Mutating a minibinder against the endonuclease VapC

The target was VapC, a tRNA(fMet)-specific endonuclease from Methanobrevibacter. The site was a mostly helical surface where aromatic and aliphatic side chains lay among charged ones.

Target sequence: MIFLETSFIINFHVLKIQNHERSKEIWEDIEDKEMAISEMVIYETLTVLRKLNQNNKKLKEVHDFLVNSQNIKVFEDVIYYEKALKETFINPVGFFDNLSHVVMLANSIKEIASFDKDFDIFEDIKRIY

The starting binder, 78 residues long: QPPGSYTAEELLALAAEGRLTAEAVERLPVDSITGLKLAYKAIVLNLLVSEDPDEEEFDRMIEIFDRLFEEYLERAAQ

A model of the two together, with the target as the first chain:
């Protein structure tokens, strides 16, 4: 099972940014596998798309892609917030990155599709980029 | 609308009708990380349900949320 992180999702859906072509290559390798996303990653993705001047039609299309794809499991993440908050006080990455890491560990997910180098601090997961 | 604080649940109710405002988000009491998540969900829901969303208002709501979130993290770290 592969966790889809915000930077991967953005690069996959937006043509004019640096890692779009690489994200398509990664998708070809992983699309037939079980994939995971959390609720917070969905919200962050839509926020970043808006900041990249994507229109509301695009935001709705990306939202529907993430929640309706049969091989993408959406994890409820509220139960992990207190642990992610504690991790945020002790390591150099933000709450959203720590929350994703906690969700992955709790669900035995060891691989993350992400262009965010901050995930490299986590020795127990492998970043796909 | 009366001036006052909004709960995260009230923000969600406004958002479901496409009636959430940056002013309402500003009045969220910042007392839990769960409340902040629900407010974030409300901001996104408001955008998704709107046929012609006010993109500047969305940007203001996110800016306020980011500030409230950072303030919460600073207090929680003490």
């Amino acid at each position: 099972m592969i966790f889809l992180e915000t930077s991967f999702i953005i690069n996959f859906h937006v043509l004019k940014i640096q890692n779009h072509e690489r994200s398509k290559e990664i998708w070809e390798d992983i699309e037939d596998k079980e994939m995971a996303i959390s609720e917070m990653v969905i919200y962050e993705t839509l926020t970043v798309l808006r900041k990249l001047n994507q229109n509301n039609k695009k935001l709705k299309e990306v939202h529907d892609f993430l929640v309706n794809s049969q091989n993408i499991k959406v994890f409820e993440d509220v139960i992990y917030y207190e642990k992610a908050l504690k991790e945020t006080f002790i390591n150099p990455v933000g709450f959203f990155d720590n929350l994703s890491h906690v969700v992955m560990l709790a669900n035995s997910i060891k691989e993350i599709a992400s262009f965010d180098k901050d995930f490299d601090i986590f020795e127990d997961i492998k970043r796909i980029y | 609308q009366p001036p006052g604080s909004y709960t995260a649940e009230e923000l969600l109710a406004l958002a479901a009708e496409g009636r959430l405002t940056a002013e309402a988000v500003e009045r969220l009491p910042v007392d839990s990380i769960t409340g902040l998540k629900l407010a974030y969900k409300a901001i996104v829901l408001n955008l998704l349900v709107s046929e012609d969303p006010d993109e500047e208002e969305f940007d203001r709501m996110i800016e306020i949320f980011d500030r409230l979130f950072e303030e919460y993290l600073e207090r929680a770290a003490q």

Helix 3 of the binder ran from target Y81 and F95, across Y43, to L59, K60 and H63. Helix 4 met target R50 and K51 at one end and L85 and F89 at the other. Each round compared one mutation with the incumbent, the best design so far. All structures and binding outcomes were computed, not measured.

Round 1 tried T34I in helix 3, where the threonine rested against target V78. Introducing it was predicted to leave binding about the same, and the starting design stayed. The isoleucine reached target Y81, E82 and L85, but binder I33 lost its contacts with target Y81 and F95, so gains and losses may have cancelled.

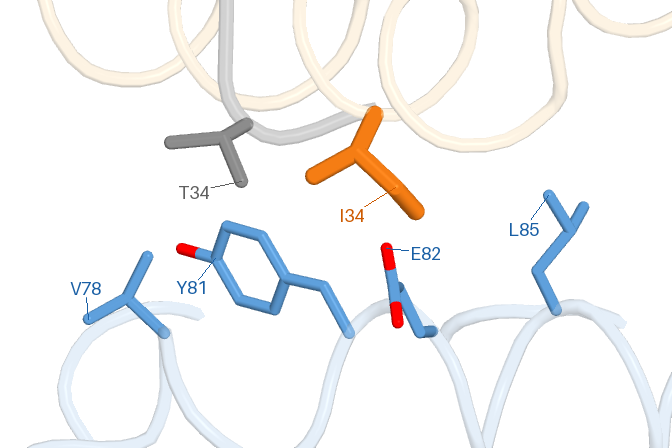
T34I near target V78, Y81, E82 and L85, with the old side chain gray, the new one orange and target residues blue. Throughout, dashed lines are the polar contacts of just the one model drawn; a bond that most other predictions lack is treated as absent in the text.

Round 2 tried E55P near the start of helix 4, replacing a glutamate that packed against target R50 and formed a salt bridge with it. In silico, the mutation raised affinity, and the variant became the incumbent. The proline only grazed R50, so contacts did not explain the gain. Proline often suits the first turn of a helix and may have steadied the backbone there.

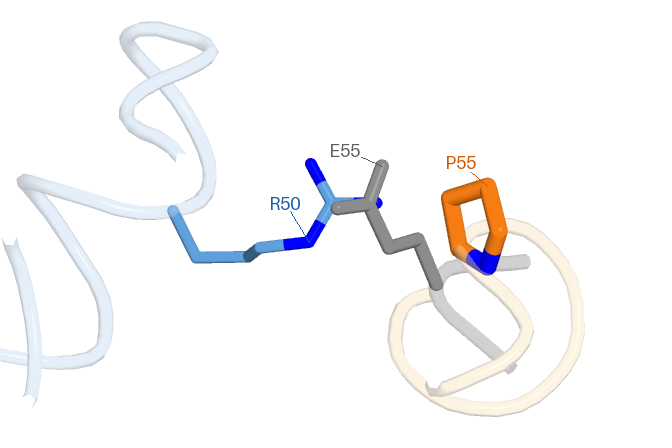
E55P beside target R50.

Round 3 tried L28M, at a loop residue with no lasting contact with the target. The mutation had a neutral influence on predicted binding and was not kept. The methionine made no lasting contact either, which probably explained the indifference.

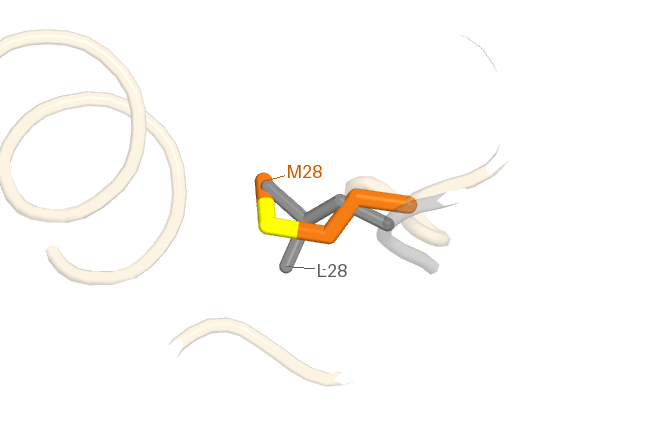
L28M, with no target residue near enough to be drawn.

Round 4 tried L48P in helix 3, where the leucine lay against target L46, K60 and H63. Following the mutation, the modelled complex was far less stable, and the leucine stayed. The proline held none of those contacts. Lost packing was a likely cause, perhaps compounded by proline's inability to donate a backbone hydrogen bond late in a helix.

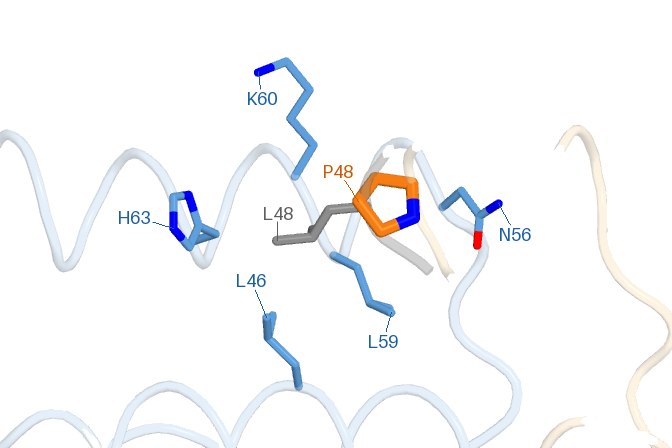
L48P with target L46, N56, L59, K60 and H63.

Round 5 tried K41T in helix 3, where the lysine leaned on target Y43. Judged against the incumbent, the variant's predicted hold was far looser, and it was dropped. The threonine still touched Y43, so the contacts offered no explanation. The lysine's charge, reach or greater preference for helices may have mattered.

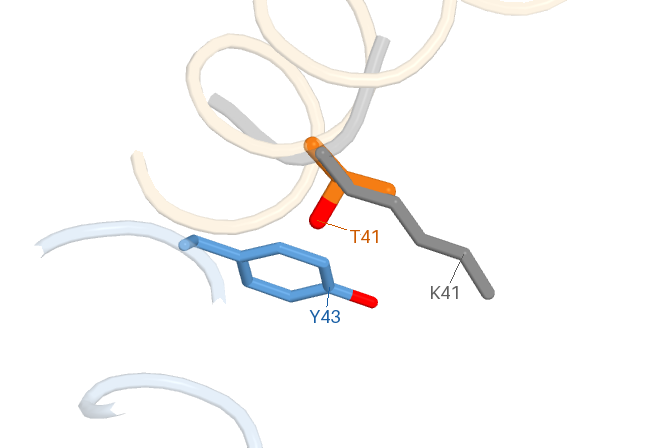
K41T beside target Y43.

Round 6 tried L48V, shortening the side chain that met target L46, K60 and H63. Introducing it was predicted to lower binding, so the incumbent stood. The valine only brushed L46 and K60, suggesting that a hydrophobic residue here also needed enough length.

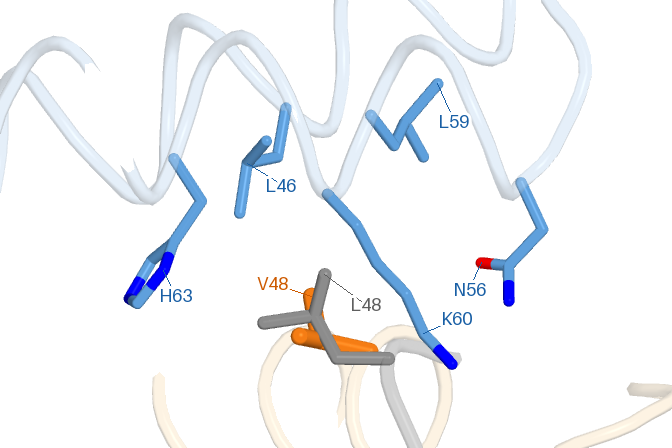
L48V with target L46, N56, L59, K60 and H63.

Round 7 tried F58R in helix 4, where the ring packed against target T47 and R50. In silico, affinity fell sharply, and the phenylalanine was retained. The arginine hydrogen-bonded to target N56 but brought its positive charge close to R50. Repulsion, together with loss of the aromatic face, probably outweighed the new bond.

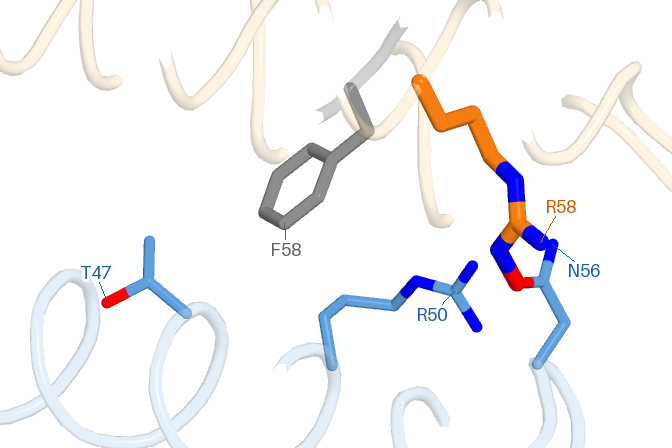
F58R with target T47, R50 and N56.

Round 8 tried Y40Q in helix 3. The tyrosine touched target M40, Y43 and F96 and hydrogen-bonded to T47. The mutation neither favored nor disfavored predicted binding and was not adopted. The glutamine kept the contacts with M40 and Y43 while the binder shifted on the target. A salt bridge from binder K41 to target E39 and backbone hydrogen bonds to target N56 and K60 appeared, possibly offsetting the lost packing.

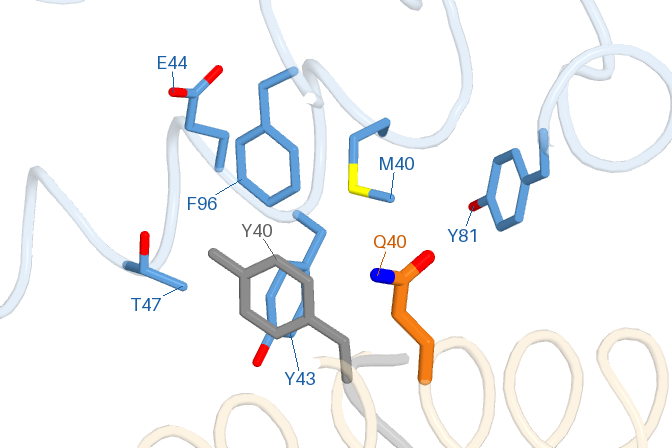
Y40Q with target M40, Y43, T47 and F96 among its neighbors.

Round 9 tried L48A, again replacing the leucine against target L46, K60 and H63. The modelled complex was then far less stable, and the mutation was discarded. The alanine had no persistent contact with the target. Because alanine suits helices, this result pointed to lost side-chain packing as the fault shared with valine and proline.

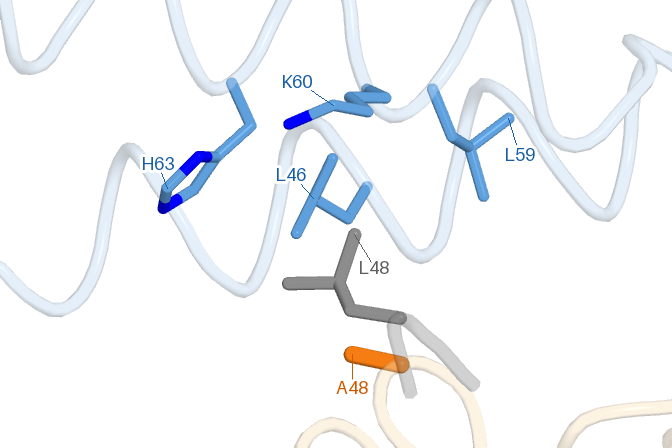
L48A with target L46, L59, K60 and H63.

Round 10 tried D66E in helix 4. The aspartate had paired with target K51 in the starting design but had no steady partner in the incumbent. The variant's predicted hold was firmer, and it became the incumbent, carrying E55P and D66E. The glutamate formed a salt bridge with K51, probably because its extra methylene brought the charge within reach. Elsewhere, hydrogen bonds involving the backbone formed at target Y43, N56 and K60 while some packing was lost, so the bridge may not have acted alone.

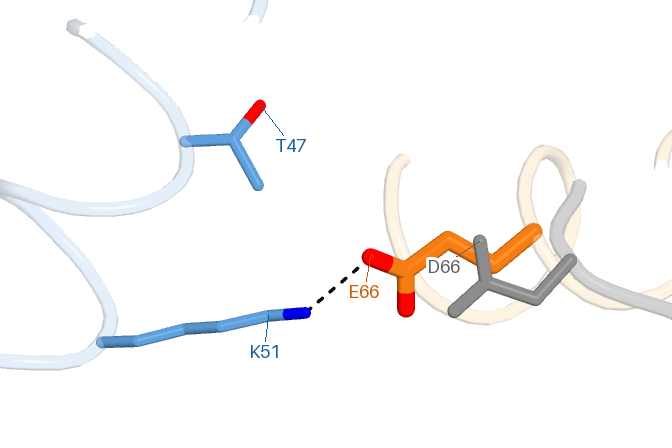
D66E with target T47 and K51.

Round 11 tried P55Q, where the proline lightly touched target R50 and N56. Introducing it was predicted to lower binding, and the proline stayed. The glutamine packed against R50 and hydrogen-bonded to it. Both glutamate and glutamine had thus engaged R50 more closely than proline yet fared worse, supporting the inference that backbone shape mattered more here.

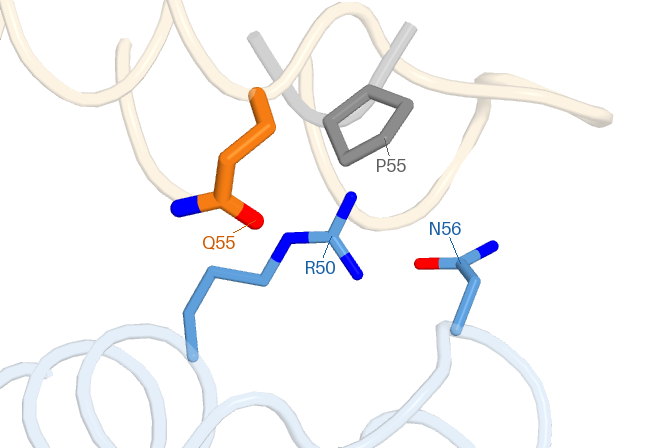
P55Q with target R50 and N56.

Round 12 tried L47Y in helix 3, where the leucine contacted target L59. In silico, affinity rose, and L47Y joined the incumbent. The tyrosine kept the L59 contact and both packed against and hydrogen-bonded to target N56, while the adjoining binder loop gained contacts with target K60. A ring tipped with a hydroxyl plausibly suited this partly nonpolar, partly polar patch.

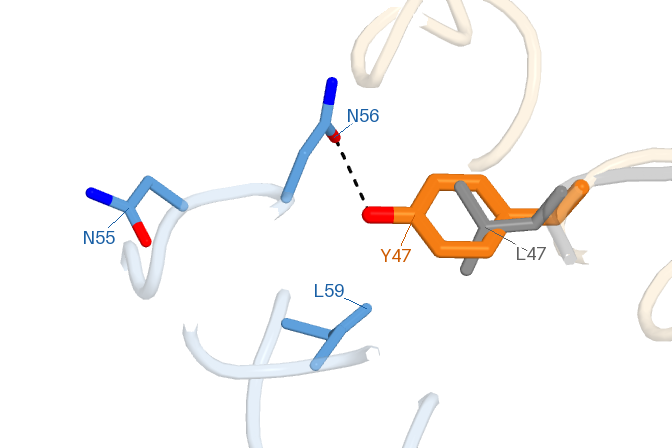
L47Y with target N55, N56 and L59.

Round 13 tried K37A in helix 3. The lysine formed salt bridges with target E39 and D77 and lay against V78 and Y81. The mutation had a neutral influence on predicted binding, and the incumbent remained. The alanine touched only Y81, but binder I33 gained target E82 and L85, and binder Y40 regained target F96. That packing may have compensated, or the salt bridges may have been worth little, as is common near solvent.

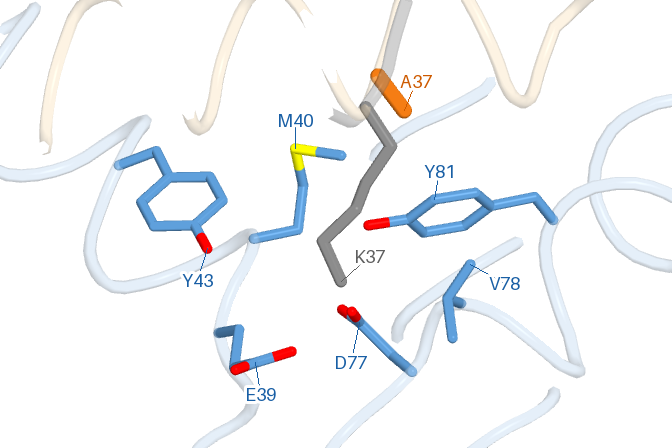
K37A with target E39, D77, V78 and Y81 among its neighbors.

Round 14 tried Y47G, at the tyrosine that met target N56 and L59. Following the mutation, the modelled complex was far less stable, and the tyrosine was kept. The glycine made backbone hydrogen bonds to target R50 and N56, but the ring's packing vanished, as did the binder loop's hydrogen bonds to target K60. Those losses, and perhaps a more flexible helix, were the likely causes.

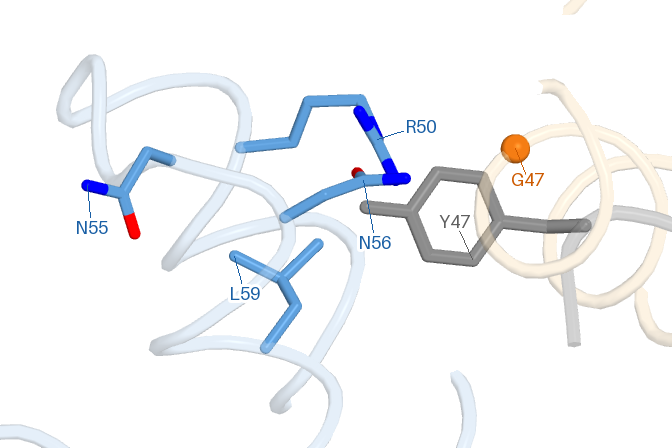
Y47G with target R50, N55, N56 and L59.

Round 15 tried K37F, again replacing the lysine paired with target E39 and D77. Judged against the incumbent, the predicted hold was neither firmer nor looser, and the lysine stayed. The phenylalanine settled against target M40, Y81, F95 and F96, apparently an even exchange of charged contacts for hydrophobic ones.

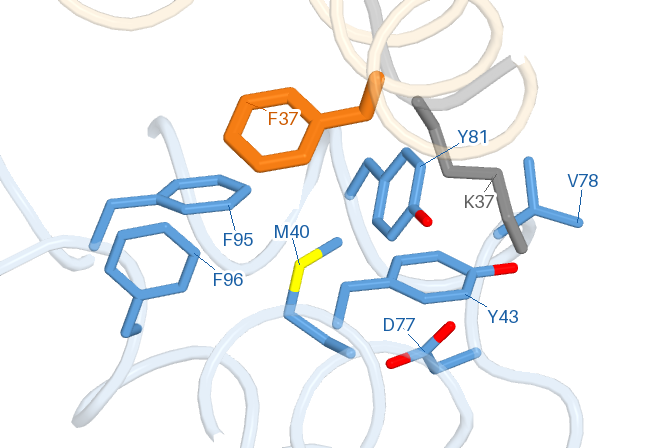
K37F with target M40, D77, Y81, F95 and F96 among its neighbors.

Round 16 tried K41W, at the lysine resting on target Y43. Introducing it was predicted to lower binding greatly, and it was rejected. The tryptophan still touched Y43, although binder E51 and P53 lost contacts with target K60. Since both a small and a large neutral replacement did badly, lysine's charge or flexibility may have been important, but its own contacts did not show why.

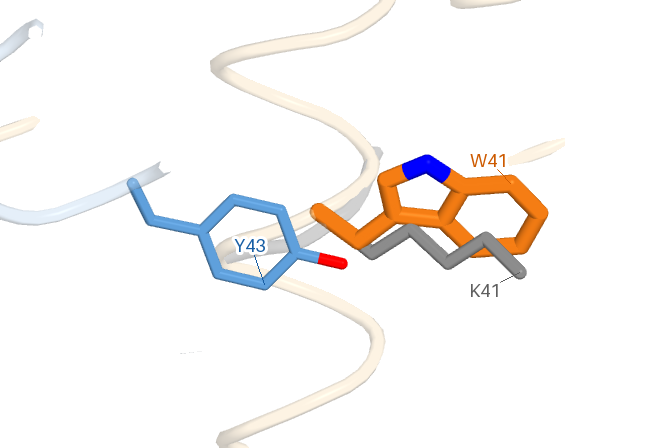
K41W beside target Y43.

The best design carried E55P, D66E and L47Y. It was predicted to bind far better than the starting design, and its interface was modelled with confidence.

Final sequence: QPPGSYTAEELLALAAEGRLTAEAVERLPVDSITGLKLAYKAIVLNYLVSEDPDPEEFDRMIEIFERLFEEYLERAAQ

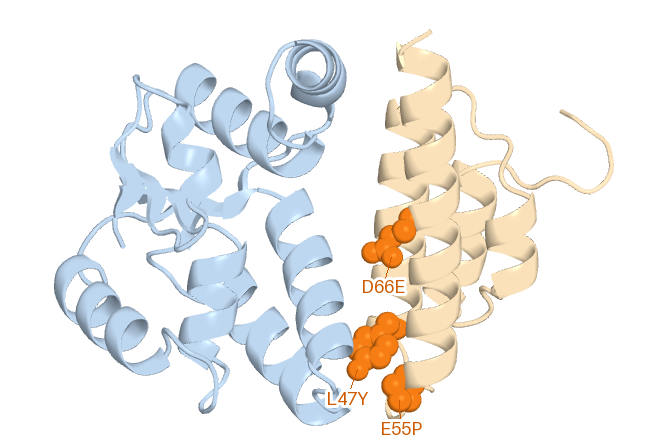
The whole final complex, with the target pale blue, the binder pale orange and the side chains from L47Y, E55P and D66E as orange spheres.

On binder helix 3, the predictions favored lysine at 41 against target Y43, tyrosine at 47 spanning target N56 and L59, and a hydrophobic side chain with leucine's reach at 48, beside target H63. On helix 4, they favored proline at 55, an uncharged aromatic ring at 58 against target R50, and an acid at 66 long enough to reach target K51. Binder positions 28, 34, 37 and 40 tolerated the replacements tried, without gain. The predictions argued against shrinking 47 or 48, putting threonine or tryptophan at 41, bringing a positive charge to 58, or giving up the proline at 55 for an extra polar contact.